# A nanobody on a helical face of excinuclease ABC subunit C

The surface covered by this nanobody was a mostly helical face of excinuclease ABC subunit C from Cytophagales, a DNA repair protein. Nonpolar side chains lay there among charged and polar ones.

Target sequence: MPYSVYILFSPSLKKFYKGHTSDIEKRMQYHNGGHEDFTRKGIPWTLCWHTTKATKGEAMKLEMKLKNLTNKRLIDLMLKYHEDLTTEGQEIISGLMTSWPA

Starting nanobody: EVQLVESGGGLVQAGGSLGLSCSASGLTFSNSLMGWYRQAPGKQREFVARILGGGFSKYADTVKGRFTISRDNAKNTVYLQMNSLKPEDTAVYYCSSISFSSPEYWGQGTLVTVSS

A model of the two together, with the target as the first chain:
Amino acid sequence: MPYSVYILFSPSLKKFYKGHTSDIEKRMQYHNGGHEDFTRKGIPWTLCWHTTKATKGEAMKLEMKLKNLTNKRLIDLMLKYHEDLTTEGQEIISGLMTSWPA
Amino acid sequence: EVQLVESGGGLVQAGGSLGLSCSASGLTFSNSLMGWYRQAPGKQREFVARILGGGFSKYADTVKGRFTISRDNAKNTVYLQMNSLKPEDTAVYYCSSISFSSPEYWGQGTLVTVSS
Repeated sequence: MPYSVYILFSPSLKKFYKGHTSDIEKRMQYHNGGHEDFTRKGIPWTLCWHTTKATKGEAMKLEMKLKNLTNKRLIDLMLKYHEDLTTEGQEIISGLMTSWPA
Repeated sequence: EVQLVESGGGLVQAGGSLGLSCSASGLTFSNSLMGWYRQAPGKQREFVARILGGGFSKYADTVKGRFTISRDNAKNTVYLQMNSLKPEDTAVYYCSSISFSSPEYWGQGTLVTVSS
């Protein structure tokens, strides 16, 4: 069973959130429904980047790596693996790069 | 040292086409947001187009549908194909690059003159 590793962005908090899940669509609804304490204050969250791993263990390992990155390094990773960026993620990153800090 | 070198400018008749290119060195090109800006005499510099390493691009409304930005990450080069040119497109065109933690870098510019 494949697992998704994902990166979300909150425009209001200007923060990224990293996680893994077996069902990305339901996990997004869970976050944006206010059911997770860590992410409630940043609603709405936009899916920026996601990839799949064959096992939960591989997904957890990647998630831990993403959580240890600074925002700059996280953005560099998403740009390196740009095939895993959503259209919304590309728009967000482009906007961050052009408005940082004006 | 970052260097951006534009080429391809020149004189072209209204309705014509011109292709610009910008060679980049001294930066991690695939992670850089590359762009084109232009400045006509006596006017403020204005955004034309920009492109991410994966190809996501944006355009100023004034050039949408006429100009196409593209990039070749293997050649560290960004391009601007300009079609259906108008006299109002006459300007010095500048290549730019942004990484998240660096200031904007600029080329010296290439002049495009569109005659009626």

Residues are numbered sequentially along each chain, without an antibody numbering scheme. At the start, binder Leu33 in CDR1, the first binding loop, rested on target Met97. In CDR2, Arg50 met target Thr98, while Leu52 and Phe56 covered the area around target Gln90 and Ser94. CDR3 brought Ile98 and Phe100 to the Met97 region.

Every structure and effect here came from comparing computed models, and none was measured. Each mutant was judged against the parent sequence, meaning the best design up to that point.

## Around target Gln90, Leu79 and His82

As for L52F+S101H, the binder ended up with worse predicted binding. Its Leu52 had lain against target Gln90 and Ser94, while Ser101 in CDR3 had only grazed target Lys72. The mutant could not be placed reliably. A rigid aromatic ring may have crowded position 52, but the effects of the two edits could not be separated.

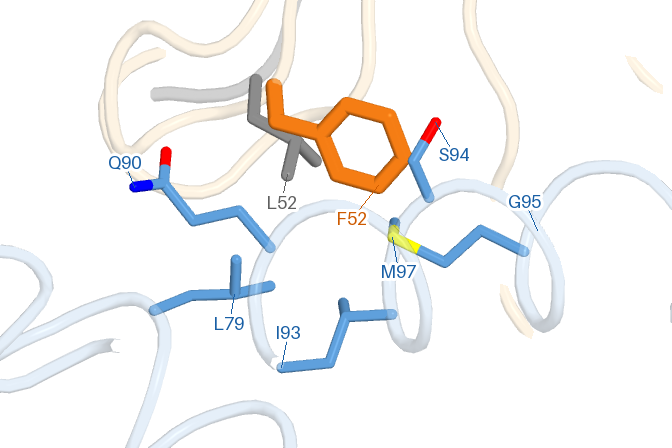
L52F laid onto the earlier pose near target Gln90 and Ser94, with the old side chain gray, the new one orange and target residues blue. The close-ups each come from a single predicted structure, whose polar contacts are dashed; only those that persist from model to model count as bonds in the text.

With N31H, the binder was expected to bind less tightly. Asn31 in CDR1 had brushed target Asp76, Leu79, Lys80 and Met97. The histidine ring perhaps fitted poorly there, although without a dependable pose the contacts offered no explanation.

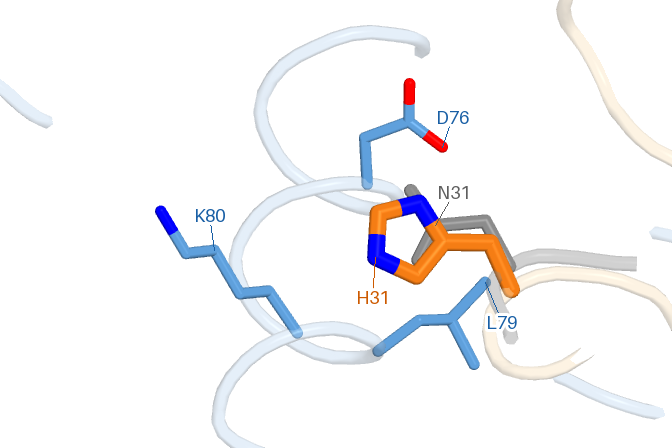
N31H beside target Asp76, Leu79 and Lys80.

When S30I was evaluated, it was predicted to bind more strongly than the parent sequence. Ser30 in CDR1 had made no lasting contact, whereas isoleucine reached target His82. The larger, nonpolar side chain probably helped by covering part of that ring. S30I was carried forward.

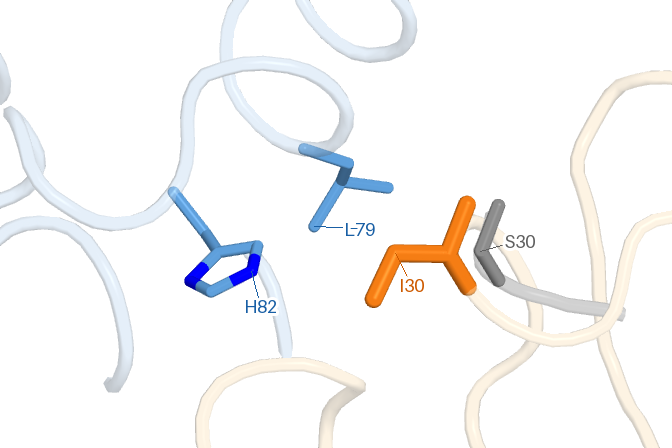
S30I near target Leu79 and His82.

## Target Met97 and the CDR2 turn

The L33M mutant was compared with the new parent sequence, and its modelled binding was judged about equivalent. Methionine kept leucine's contact with target Met97 and added Ser94, while binder Lys58 gained a salt bridge to target Glu91. Another hydrophobic side chain thus seemed acceptable, but the extra contacts brought no clear benefit, and Leu33 stayed.

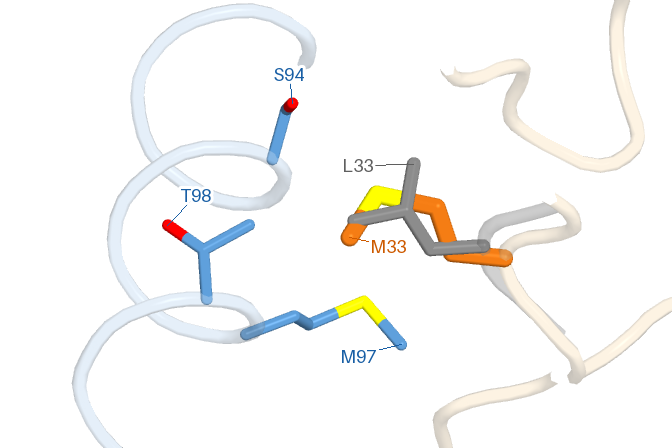
L33M with target Ser94, Met97 and Thr98.

The predicted interaction between the target and the G55D mutant suffered. Gly55 in CDR2 had just reached target Gln90, and the aspartate version had no trustworthy placement. Glycine permits backbone angles that other residues resist, so the turn may have depended on that freedom.

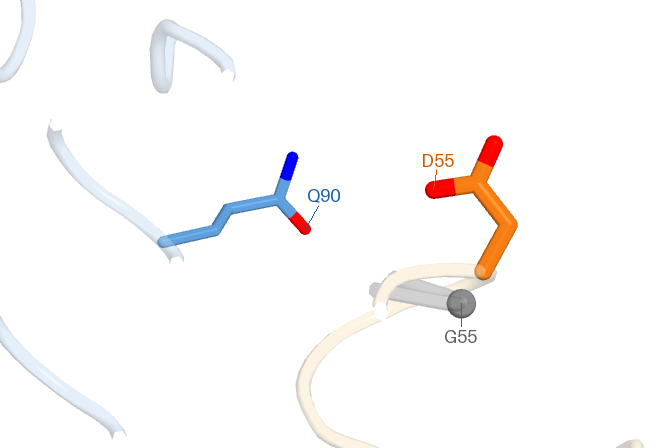
G55D next to target Gln90.

## The CDR3 contacts

As for I98D, computed binding came out far worse. Binder Ile98 had leaned on target Met97, and no convincing complex emerged with aspartate. Burying a carboxylate against methionine would strip away its water without supplying a charged partner, a likely reason for the loss.

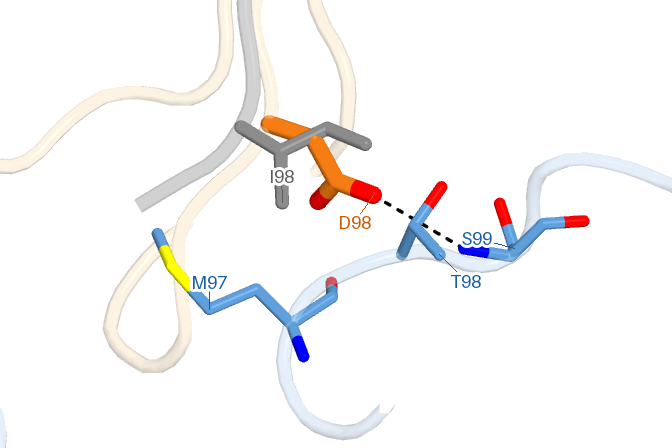
I98D near target Met97, Thr98 and Ser99.

With F100V, the binder was expected to hold on far more tightly. In the parent sequence, Phe100 had touched target Lys72, Ile75, Leu96 and Met97, with a backbone hydrogen bond to Lys72. Valine lost that bond and sat against target Lys72, Ile75 and Trp100. A compact hydrophobic group may have nestled here more comfortably than the ring, though the contacts alone did not account for so large a gain. F100V joined S30I in the parent sequence.

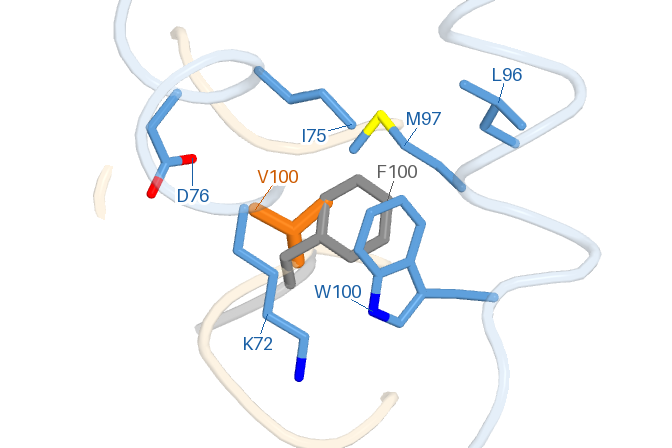
F100V among target Lys72, Ile75, Leu96, Met97 and Trp100.

## Along the target helix from Gln90 to Thr98

On evaluation, L33R was predicted to bind far more weakly than the parent sequence. Binder Leu33 had given target Met97 a nonpolar partner, and the arginine mutant found no reliable pose. Since methionine had been tolerated, charge seemed a likelier problem than the loss of leucine's exact shape.

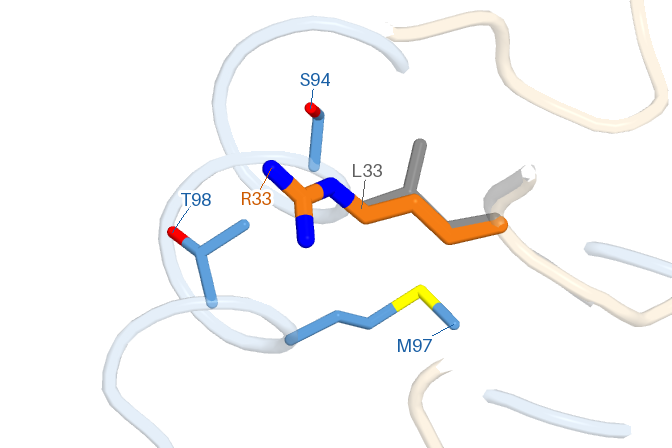
L33R laid onto the earlier pose, beside target Ser94, Met97 and Thr98.

The G55I mutant was set against the parent sequence, and its computed binding was judged far worse. Like glycine, isoleucine only skimmed target Gln90. Elsewhere, binder Leu33 gained contact with target Ser94, and binder Leu52 with target Leu79 and Ile93, so the contacts did not explain the decline. That both a charged and a nonpolar replacement fared badly suggested a backbone preference for glycine.

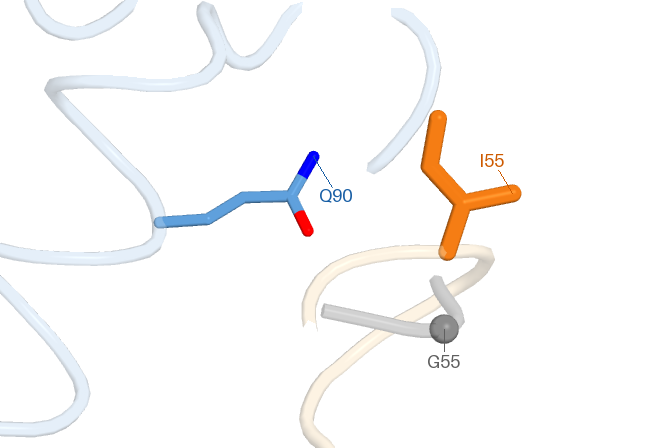
G55I next to target Gln90.

The modelled interaction between the target and the L33K mutant suffered greatly. Where binder Leu33 had covered target Met97, lysine left the pose uncertain. Its hydrocarbon stem apparently could not make up for the charge at its tip, echoing arginine.

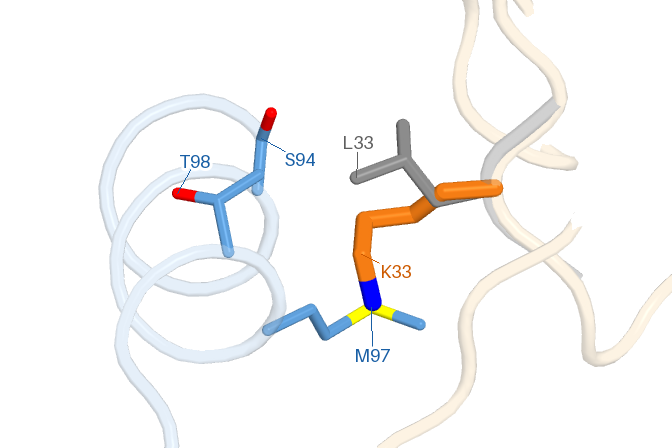
L33K laid onto the earlier pose, near target Ser94, Met97 and Thr98.

As for G54T, the binder ended up binding worse in the prediction. Gly54 in CDR2 had made glancing contact with target His82 and Gln90. Threonine pressed against both and formed a hydrogen bond to Gln90, which by itself looked favorable. One possible hidden cost was strain from fitting a branched side chain into a glycine-rich turn.

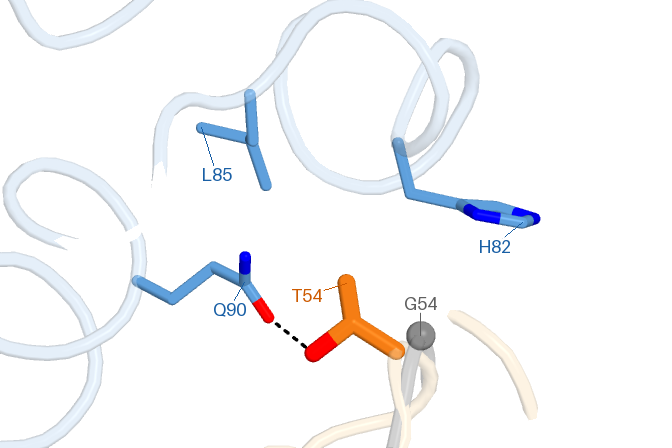
G54T with target His82, Leu85 and Gln90.

With L33N, binding was expected to be far less tight. The nanobody took a different pose, in which Asn33 hydrogen-bonded to target Thr51 and the backbone of target Thr52, in place of leucine's contact with Met97. These bonds belonged to another arrangement and did not reinforce the original site. Even an uncharged polar group therefore appeared unsuitable opposite Met97.

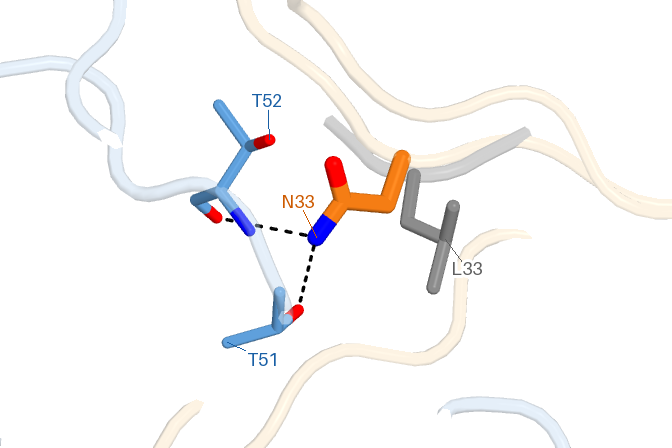
L33N near target Thr51 and Thr52, with the old binder laid onto the new pose.

Once evaluated, I98P showed far weaker predicted binding than the parent sequence. Binder Ile98 had by then rested on both target Met97 and Thr98, and the proline mutant could not be positioned with confidence. Proline restricts the backbone and lacks an amide hydrogen, so it may have distorted CDR3 as well as removing isoleucine's packing.

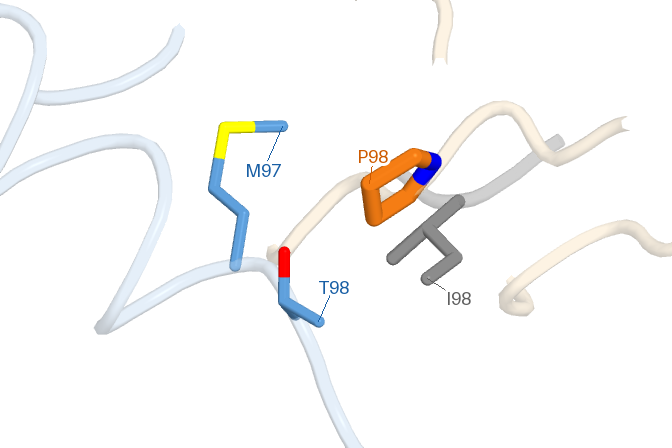
I98P beside target Met97 and Thr98.

The L52I mutant was weighed against the parent sequence, and its predicted binding was judged much the same. Isoleucine retained target Gln90 and Ser94 and added Leu79 and Ile93. Binder Asn31 and Leu33 gained packing against target Asp76 and Ser94 respectively, and binder Gly55 gained a backbone hydrogen bond to target Gln90, but binder Phe56 lost Ser94. Moving the side chain's branch seemed merely to redistribute contacts, and Leu52 was retained.

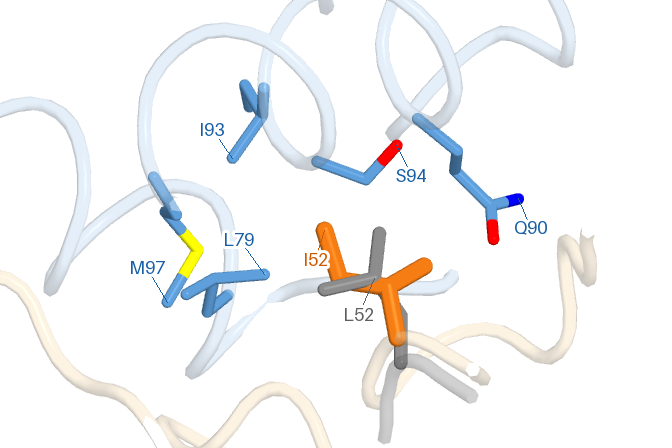
L52I among target Leu79, Gln90, Ile93 and Ser94.

## The patch at target Asp76 and Leu79

The computed interaction between the target and the N31E+I98L mutant weakened. Binder Asn31 had hydrogen-bonded to target Asp76 and touched Leu79. Glutamate touched both but brought its negative charge close to that of Asp76. Binder Leu98 kept isoleucine's contacts with target Met97 and Thr98. Repulsion was thus the more plausible cause, although neither edit was tested alone.

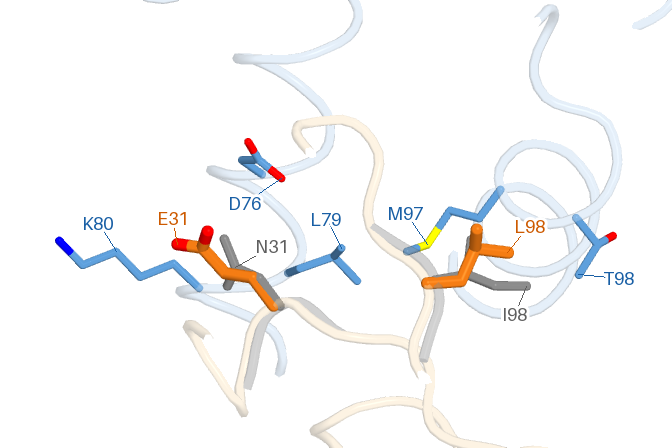
N31E+I98L with target Asp76, Leu79, Met97 and Thr98.

As for N31L+G53V, the binder ended up with better predicted binding. Leu31 gave up asparagine's hydrogen bond and lay against target Asp76 and Leu79. In CDR2, Val53 covered target Leu79 and His82, where glycine had scarcely reached His82. Binder Leu52 gained target Leu79 and Ile93 but lost Ser94, which binder Leu33 picked up, and binder Ile30 lost His82. Enclosing target Leu79 in nonpolar side chains probably helped, but the credit belonged to the pair, and both edits were kept.

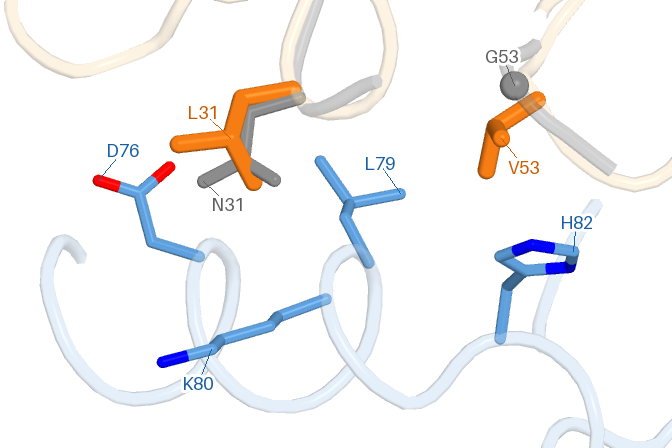
N31L+G53V with target Asp76, Leu79, Lys80 and His82.

## The whole interface

The best design carried S30I+N31L+G53V+F100V. It had a confidently modelled interface and was predicted to bind far better than the starting nanobody.

Final sequence: EVQLVESGGGLVQAGGSLGLSCSASGLTFILSLMGWYRQAPGKQREFVARILVGGFSKYADTVKGRFTISRDNAKNTVYLQMNSLKPEDTAVYYCSSISVSSPEYWGQGTLVTVSS

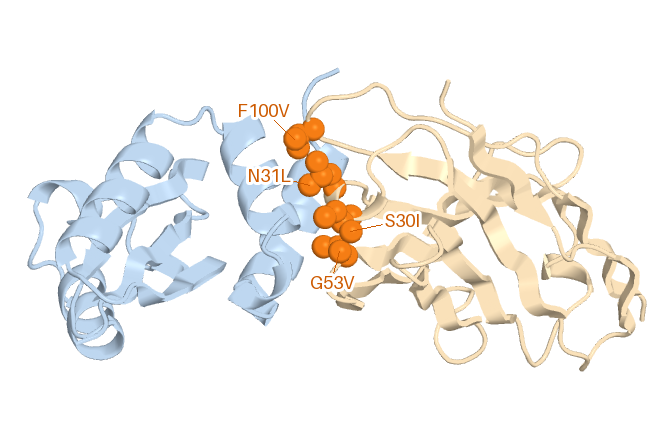
The whole final complex, with the target pale blue, the binder pale orange and the side chains changed from the start as orange spheres.

The predictions favored aliphatic side chains across this face. Binder Leu33 and Ile98 covered target Met97, Leu31, Leu52 and Val53 gathered around target Leu79, and valine suited position 100 much better than phenylalanine, beside target Lys72, Ile75 and Trp100. Methionine was tolerated at binder position 33, as was isoleucine at 52. Ile30 helped when introduced, although its contact did not persist. Binder Arg50 met target Thr98 and binder Phe56 met target Gln90, Glu91 and Ser94, but neither was varied.

The predictions disfavored charged or polar residues at binder position 33, aspartate or proline at 98, histidine at 31 and, less certainly, a negative charge facing target Asp76. They favored keeping glycine at binder positions 54 and 55, even where a replacement brought more contacts.